The target is subunit D of the V-type ATP synthase from Paracoccaceae, or possibly one domain of it.

Target sequence: MTRAEAVALSEEKRLVEQGYAFLDEKRVILAGEIMARLADWQALQLRLDAAREVARDALGAQIRHLGLETLQLWPAPGPVRGPQLRPVRFLGARLLAAGPERPDTVAPSPQDPHGRALAEAFGALHGVLAEMALLSANLYRLADEYRRTERRAKALENVLIPEIVADLKRIEAQLEANDQEDAIRVRVAARHRA

Starting minibinder sequence: RRRRRRRRRAREILIRLGVAAREALLDVAARIEDGGANLAAVDDAFDEYAERMLDLLIEYYIELLDDDDDDDDDDDDDDDDDLRRRRRRR

Predicted complex (target, then binder):
Amino acid sequence: MTRAEAVALSEEKRLVEQGYAFLDEKRVILAGEIMARLADWQALQLRLDAAREVARDALGAQIRHLGLETLQLWPAPGPVRGPQLRPVRFLGARLLAAGPERPDTVAPSPQDPHGRALAEAFGALHGVLAEMALLSANLYRLADEYRRTERRAKALENVLIPEIVADLKRIEAQLEANDQEDAIRVRVAARHRA
Amino acid sequence: RRRRRRRRRAREILIRLGVAAREALLDVAARIEDGGANLAAVDDAFDEYAERMLDLLIEYYIELLDDDDDDDDDDDDDDDDDLRRRRRRR
């Protein structure tokens, strides 16, 4: 065991402790972001309730106007097509962000005012649902990164740092014993020989 | 190859979404016409519609995220078939 090995291990301990502090700060920031997005979810639920009411009223009016049979001939509504989505990173988590707005392909619009109101109401409903789905997917990714960060922090705290501390103790004890033995040899050599 | 399979799955989810949306819309419309005085049944039908659409949209967005993550997985994919092949080499 050499003094250089003790210095190198002490430097490793410092670096590992810095890594632990970074992971701890990252965990706090991720938790804050998760909480902020959960608040956004609550606001989206209110918008969903409002969009559902508009869609229910528009559907009822269409049924009264043209009957259910006419509605059954309409094509299925597609998902709402909002802005392009682009991947972004947040503290290691891969998320989706809204990109530049792009208009959807032009869908046939009913000439009838009740049909137009129905199409607009269900378009708005699907828009809210798409926003909620995006938020949920991002929350899932943030939560996964939070759990990974916590596992890494625990590994440093409970395994790596204690191992380095134990190794340093062993090396320091060995160096102290070596110094003591060397001091005895020097004294013995000085006494017995000239 | 894995990327192409995931794009096919994403497209399949969109097809399922369109079919499910039409089926659920017609179910809600039928409940409105059949039981106009029973607002609870209509509200339940809208809740089922919204939940189904939300689940499919979430599945779609997660598939998009996984597609971007798996661009480099064609040689070292660790699914059950790959795991079994690796164990036989031991």
């Amino acid at each position: 065991m050499t003094r250089a090995e003790a210095v190198a291990l002490s430097e490793e301990k410092r670096l590992v402790e810095q890594g632990y502090a970074f992971l701890d700060e990252k965990r706090v920031i991720l938790a804050g972001e998760i909480m902020a997005r959960l608040a956004d979810w609550q606001a989206l639920q209110l918008r969903l309730d409002a969009a559902r009411e508009v869609a229910r009223d528009a559907l009822g009016a269409q049924i009264r106007h043209l009957g259910l049979e006419t509605l059954q001939l309409w094509p299925a509504p597609g998902p709402v097509r909002g802005p392009q989505l682009r991947p972004v990173r947040f503290l290691g988590a891969r998320l989706l962000a809204a990109g530049p707005e792009r208009p959807d392909t032009v869908a046939p619009s009913p000439q009838d005012p009740h049909g137009r109101a129905l199409a607009e109401a269900f378009g708005a409903l699907h828009g809210v649902l798409a926003e909620m789905a995006l938020l949920s997917a991002n929350l899932y990714r943030l939560a996964d990164e939070y759990r990974r960060t916590e596992r890494r922090a625990k590994a440093l705290e409970n395994v790596l740092i204690p191992e380095i501390v134990a190794d340093l103790k062993r090396i320091e004890a060995q160096l102290e014993a070596n110094d003591q033995e060397d001091a005895i040899r020097v004294r013995v050599a000085a006494r017995h020989r000239a | 190859r894995r990327r192409r399979r995931r794009r096919r799955r994403a497209r399949e989810i969109l097809i399922r979404l369109g079919v499910a949306a039409r089926e659920a819309l017609l179910d809600v419309a039928a409940r409105i016409e059949d039981g106009g005085a029973n607002l609870a049944a209509v509200d339940d039908a809208f809740d089922e519609y919204a939940e189904r659409m939300l689940d499919l949209l979430i599945e779609y967005y997660i598939e998009l995220l996984d597609d971007d993550d798996d661009d480099d997985d064609d040689d070292d994919d660790d699914d059950d078939d790959d795991l079994r092949r690796r164990r036989r080499r031991r």

All structures and binding outcomes described here are computer predictions rather than measurements.

With V28I in its first helix, the binder is predicted to outbind the starting design. The model cannot place the starting design reliably on the target, whereas the mutant settles with Ile28 against the target's Leu59. Isoleucine is one carbon larger than valine, and the extra reach probably improves the hydrophobic fit. This mutant becomes the incumbent, the design from which the next is made and against which it is judged.

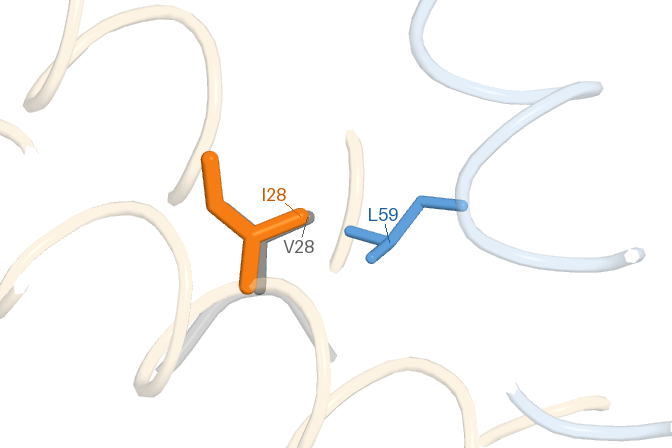
V28I beside the target's Leu59, with the old side chain in gray, the new one in orange and target residues in blue. These views use one predicted model apiece and draw its polar contacts as dashes; the description keeps to bonds found in a majority of the models.

The sequence containing D47W/L65W is modelled to bind more loosely. In the incumbent, Asp47 of the second helix forms a salt bridge with the target's Arg52, and Leu65, in the following loop, rests on the target's Leu95, Leu96 and Arg141. The mutant has no dependable binding mode. Lost charge pairing or the bulk of either tryptophan could be responsible.

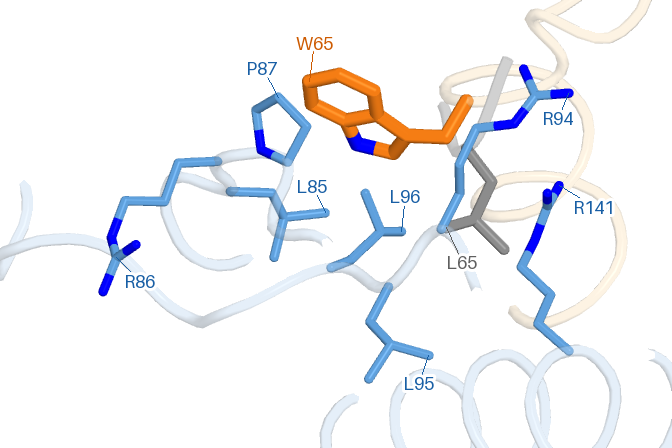
L65W near the target's Leu95, Leu96 and Arg141.

After D43F/Y49W, the predicted affinity is much lower. Both positions lie in the second helix, where Asp43 pairs with the target's Arg56 and Tyr49 lies against its Phe122 and Leu125. Phenylalanine cannot form the salt bridge, and tryptophan may be too large for the tyrosine's site. The docking becomes uncertain, but the two effects cannot be separated.

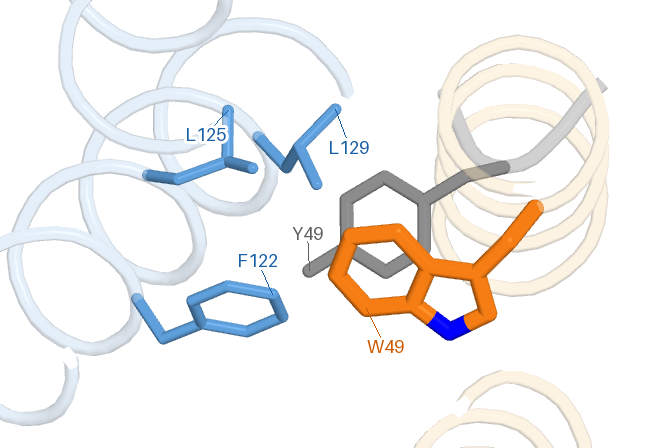
Y49W near the target's Phe122, Leu125 and Leu129.

For L26A/D68Q, the model expects binding to fall. Leu26 of the first helix contacts the target's Leu71 and Gln72, while Asp68, in the loop, only grazes the target's Arg94. Again no reliable complex emerges. Trimming a well-packed leucine seems the likelier cause, although the lost negative charge may contribute.

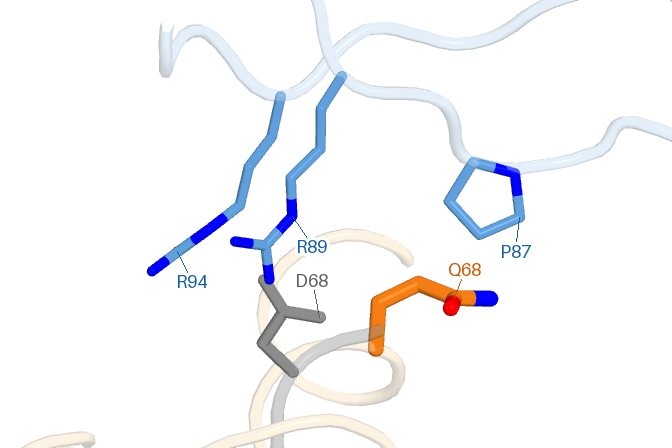
D68Q near the target's Pro87, Arg89 and Arg94, with the mutant superimposed on the earlier design's pose.

Carrying A29M, the binder is expected to track the incumbent closely. Ala29 of the first helix touches the target's Leu59 and Ile63, whereas the longer methionine reaches its Leu68, Leu71 and Gln72. Elsewhere, binder Leu17 replaces Leu14 against the target's Val80, Arg22 loses its hydrogen bond to the target's Gln72 backbone, and Leu26 leaves the target's Leu71. Gains and losses appear to cancel, and the substitution is not kept.

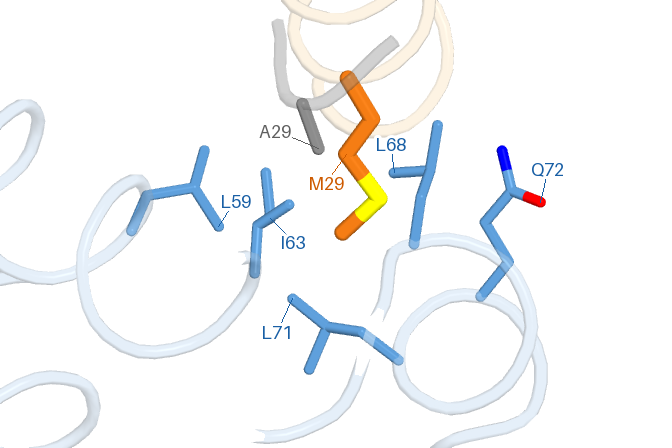
A29M among the target's Leu59, Ile63, Leu68, Leu71 and Gln72.

The sequence containing E33D/M53T is predicted to bind much more tightly. In the first helix, Asp33 keeps the glutamate's contact with the target's Leu68 and adds its Ile63. In the second, Thr53 meets the target's Leu129, as methionine did. Binder Leu57 gains the target's His126, Tyr61 exchanges packing on the target's Ala130 for a hydrogen bond to its backbone, and Tyr49 leaves the target's Phe122. The shorter side chains may let the helices seat better, though neither can be credited alone. Both pass into the new incumbent.

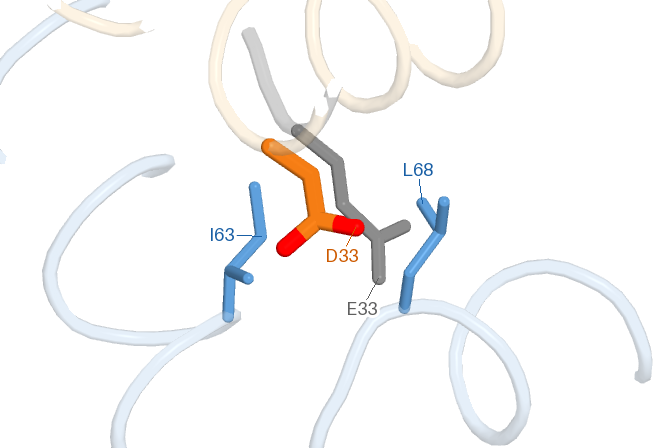
E33D beside the target's Ile63 and Leu68.

After F46V, the computed affinity is far lower. Phe46 of the second helix spreads across the target's Arg52, Ala55, Arg56 and Leu125, and with valine the model no longer finds a convincing complex. Because the substitution is made alone, it marks this position as a likely anchor. Valine is hydrophobic too, but presumably too small to cover the same surface.

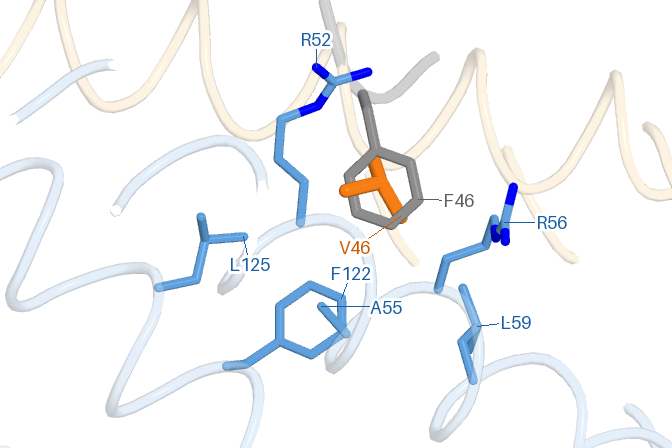
F46V among the target's Arg52, Ala55, Arg56 and Leu125.

For L25V/A29L, both in the first helix, the model expects binding to fall sharply. Leu25 lies against the target's Leu59 and Phe122, but valine holds no lasting contact. Leu29 shifts from the target's Leu59 and Ile63 to its Leu68, Leu71 and Gln72, as methionine did. The binder also loses contacts with the target's Gln72 backbone, Pro79 and Val80, while the Leu65 backbone gains a hydrogen bond to the target's Arg141. Since methionine was tolerated at position 29, the shortening at 25 is suspect, although branched leucine may fit less easily than methionine.

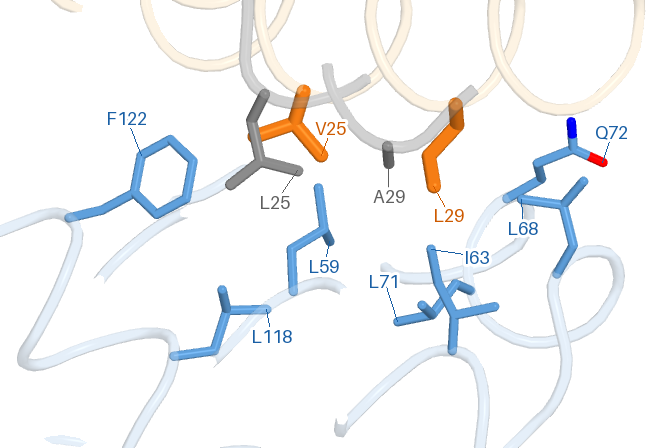
L25V/A29L near the target's Leu59, Ile63, Leu68, Leu71, Gln72 and Phe122.

With G18V/F46K included, the binder is predicted to underperform the incumbent by a wide margin. Gly18 of the first helix skims the target's loop at Pro77, Gly78 and Val80, where valine may be crowded. Lysine removes the Phe46 ring and brings a positive charge toward the target's Arg52 and Arg56. The mutant cannot be placed with confidence, and given F46V, loss of the ring could suffice to explain this.

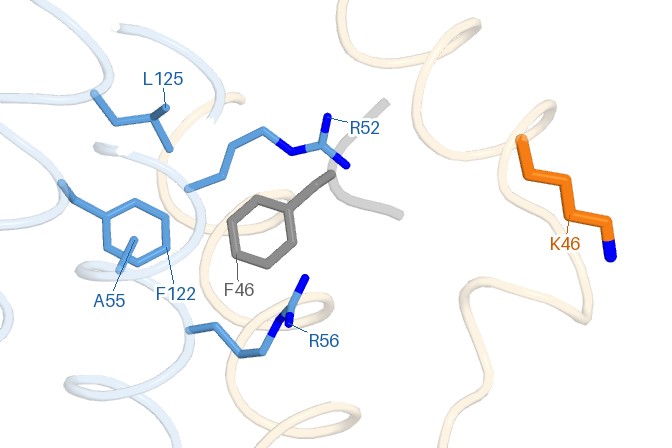
F46K near the target's Arg52, Ala55, Arg56 and Leu125, with the mutant superimposed on the earlier design's pose.

The sequence containing L14E/L64R is modelled to bind more tightly. Leu14 of the first helix rests on the target's Val80, whereas Glu14 rests on Pro79 and forms a backbone-to-backbone hydrogen bond with Val80. At the end of the second helix, position 64 remains marginal, brushing the target's Pro83 and Leu85 instead of Leu85 and Leu96. Binder Arg11 also reaches the target's Pro79, while Asp43 loses a salt bridge to the target's Arg52. The new hydrogen bond does not use the glutamate's charge, so closer seating against the loop is a plausible explanation. Both substitutions are carried forward, their separate contributions unknown.

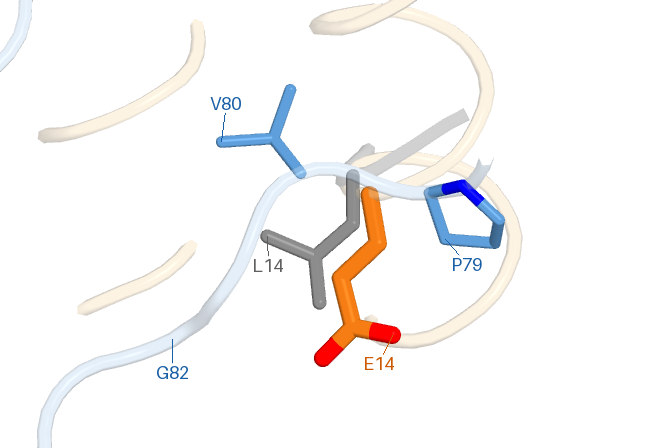
L14E beside the target's Pro79, Val80 and Gly82.

After G18A/R64E, the predicted affinity is lower. Ala18 contacts the target's Pro77 and Pro79 more firmly than glycine touched that loop, Glu64 settles on the target's Leu96, and binder Ala50 gains the target's Leu129. These added contacts do not explain the decline, which could stem from either substitution.

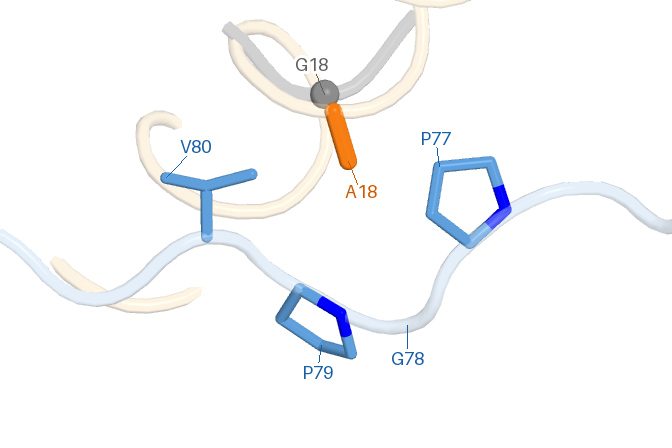
G18A beside the target's Pro77, Gly78, Pro79 and Val80.

For R90Q, the model expects binding to hold. Neither arginine nor glutamine at the binder's C-terminus keeps a persistent contact with the target, so the charge there probably matters little. The incumbent is retained.

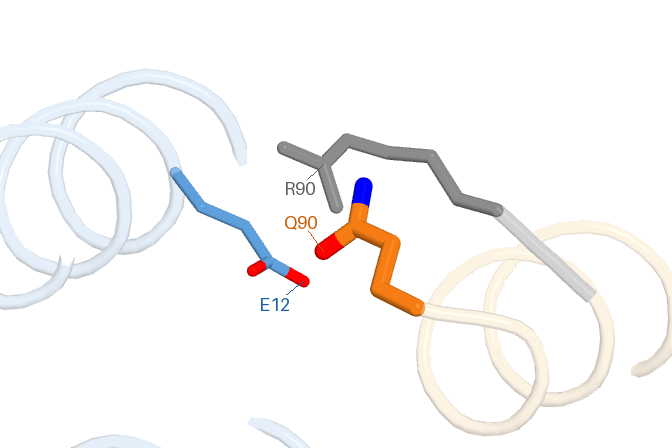
R90Q and the target's Glu12, with the earlier binder superimposed on the new pose.

With L25I, the binder is expected to outbind the incumbent. Leu25 contacts the target's Leu59, Leu118 and Phe122, while isoleucine keeps Phe122 and trades the other two for Leu71. Binder Ala21 gains the target's Val106 and Tyr49 returns to its Phe122, although Ala29 leaves its Leu59. The two isomers are equal in size, so shape appears to decide the fit. Valine branches at the same carbon as isoleucine but may have lacked the reach. This mutant becomes the incumbent.

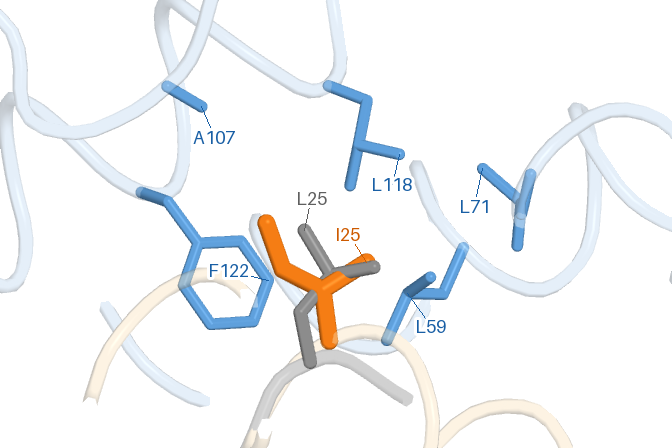
L25I among the target's Leu59, Leu71, Leu118 and Phe122.

The sequence containing Y61F is predicted to bind about as tightly as before. Tyr61 of the second helix sits on the target's Leu85, Ala133 and Leu134 and hydrogen-bonds to its Ala130 backbone. Phenylalanine loses that bond, preserves the packing and adds the target's Pro83. The hydroxyl thus seems dispensable, but removing it brings no advantage, and tyrosine stays.

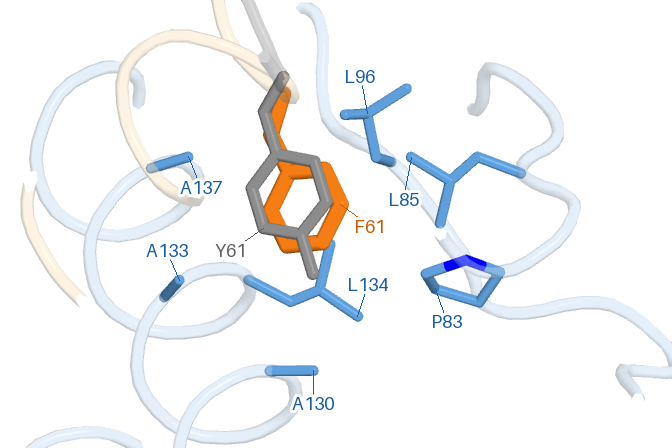
Y61F among the target's Pro83, Leu85, Ala130, Ala133 and Leu134.

After L65G, the computed affinity is essentially the same. Leu65 lies against the target's Leu96 and Arg141, whereas glycine only brushes these and Leu85. Binder Arg64 gains a hydrogen bond to the target's Pro83 backbone, which may compensate. The leucine appears inessential, so any harm from tryptophan here would more likely reflect bulk. Glycine is not adopted.

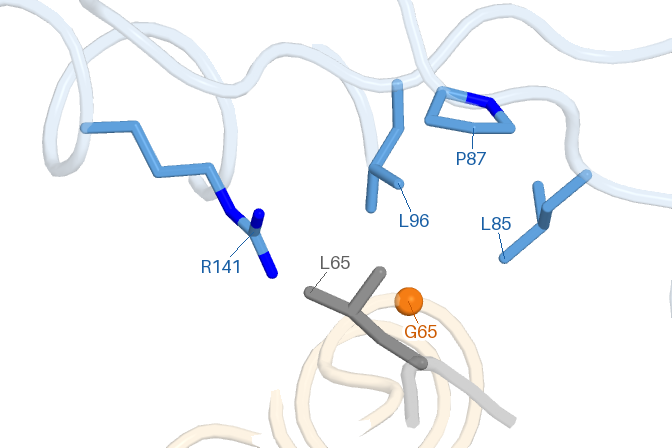
L65G near the target's Leu85, Leu96 and Arg141.

The best design overall carries L14E/L25I/V28I/E33D/M53T/L64R. It has a confidently modelled interface and is predicted to bind far better than the starting design.

Final sequence: RRRRRRRRRAREIEIRLGVAAREAILDIAARIDDGGANLAAVDDAFDEYAERTLDLLIEYYIERLDDDDDDDDDDDDDDDDDLRRRRRRR

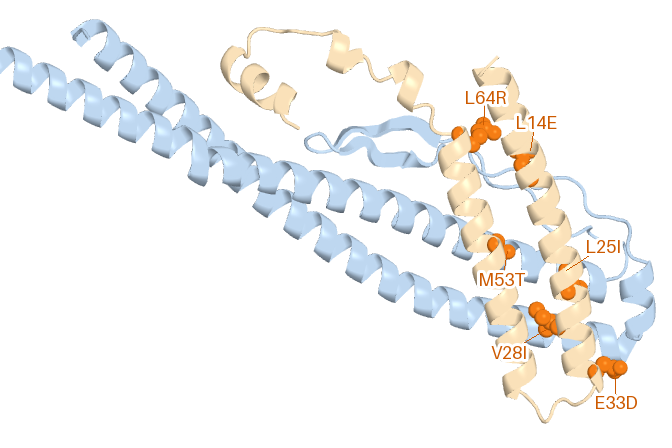
The final complex, with the target in pale blue, the binder in pale orange and side chains that differ from the start as orange spheres.

The predictions favor two binder helices with closely fitted hydrophobic faces. On the first, isoleucines at 25 and 28 suit the patch formed by the target's Leu59, Leu71 and Phe122, supported by binder Leu26 and Ile32. Binder Glu14 and Arg22 add hydrogen bonds to the target's backbone, at Val80 and at Gln72 and Trp74 respectively.

On the second helix, the model favors a large ring at 46, flanked by Asp43 and Asp47, which pair with the target's Arg56 and Arg52. Binder Tyr49, Leu54 and Leu57 cover the target's helix from Phe122 to Ala133, and either tyrosine or phenylalanine serves at 61. The shorter Asp33 and Thr53 are favored as a pair, as are Glu14 and Arg64, while positions 65 and 90 tolerate smaller side chains.

The clearest change to avoid is loss of the ring at 46. On the weaker evidence of paired substitutions, the predictions also discourage shortening residues 25 or 26, enlarging Gly18, placing glutamate at 64, replacing Asp43 or Asp47 with aromatics, and introducing tryptophan at 49 or 65.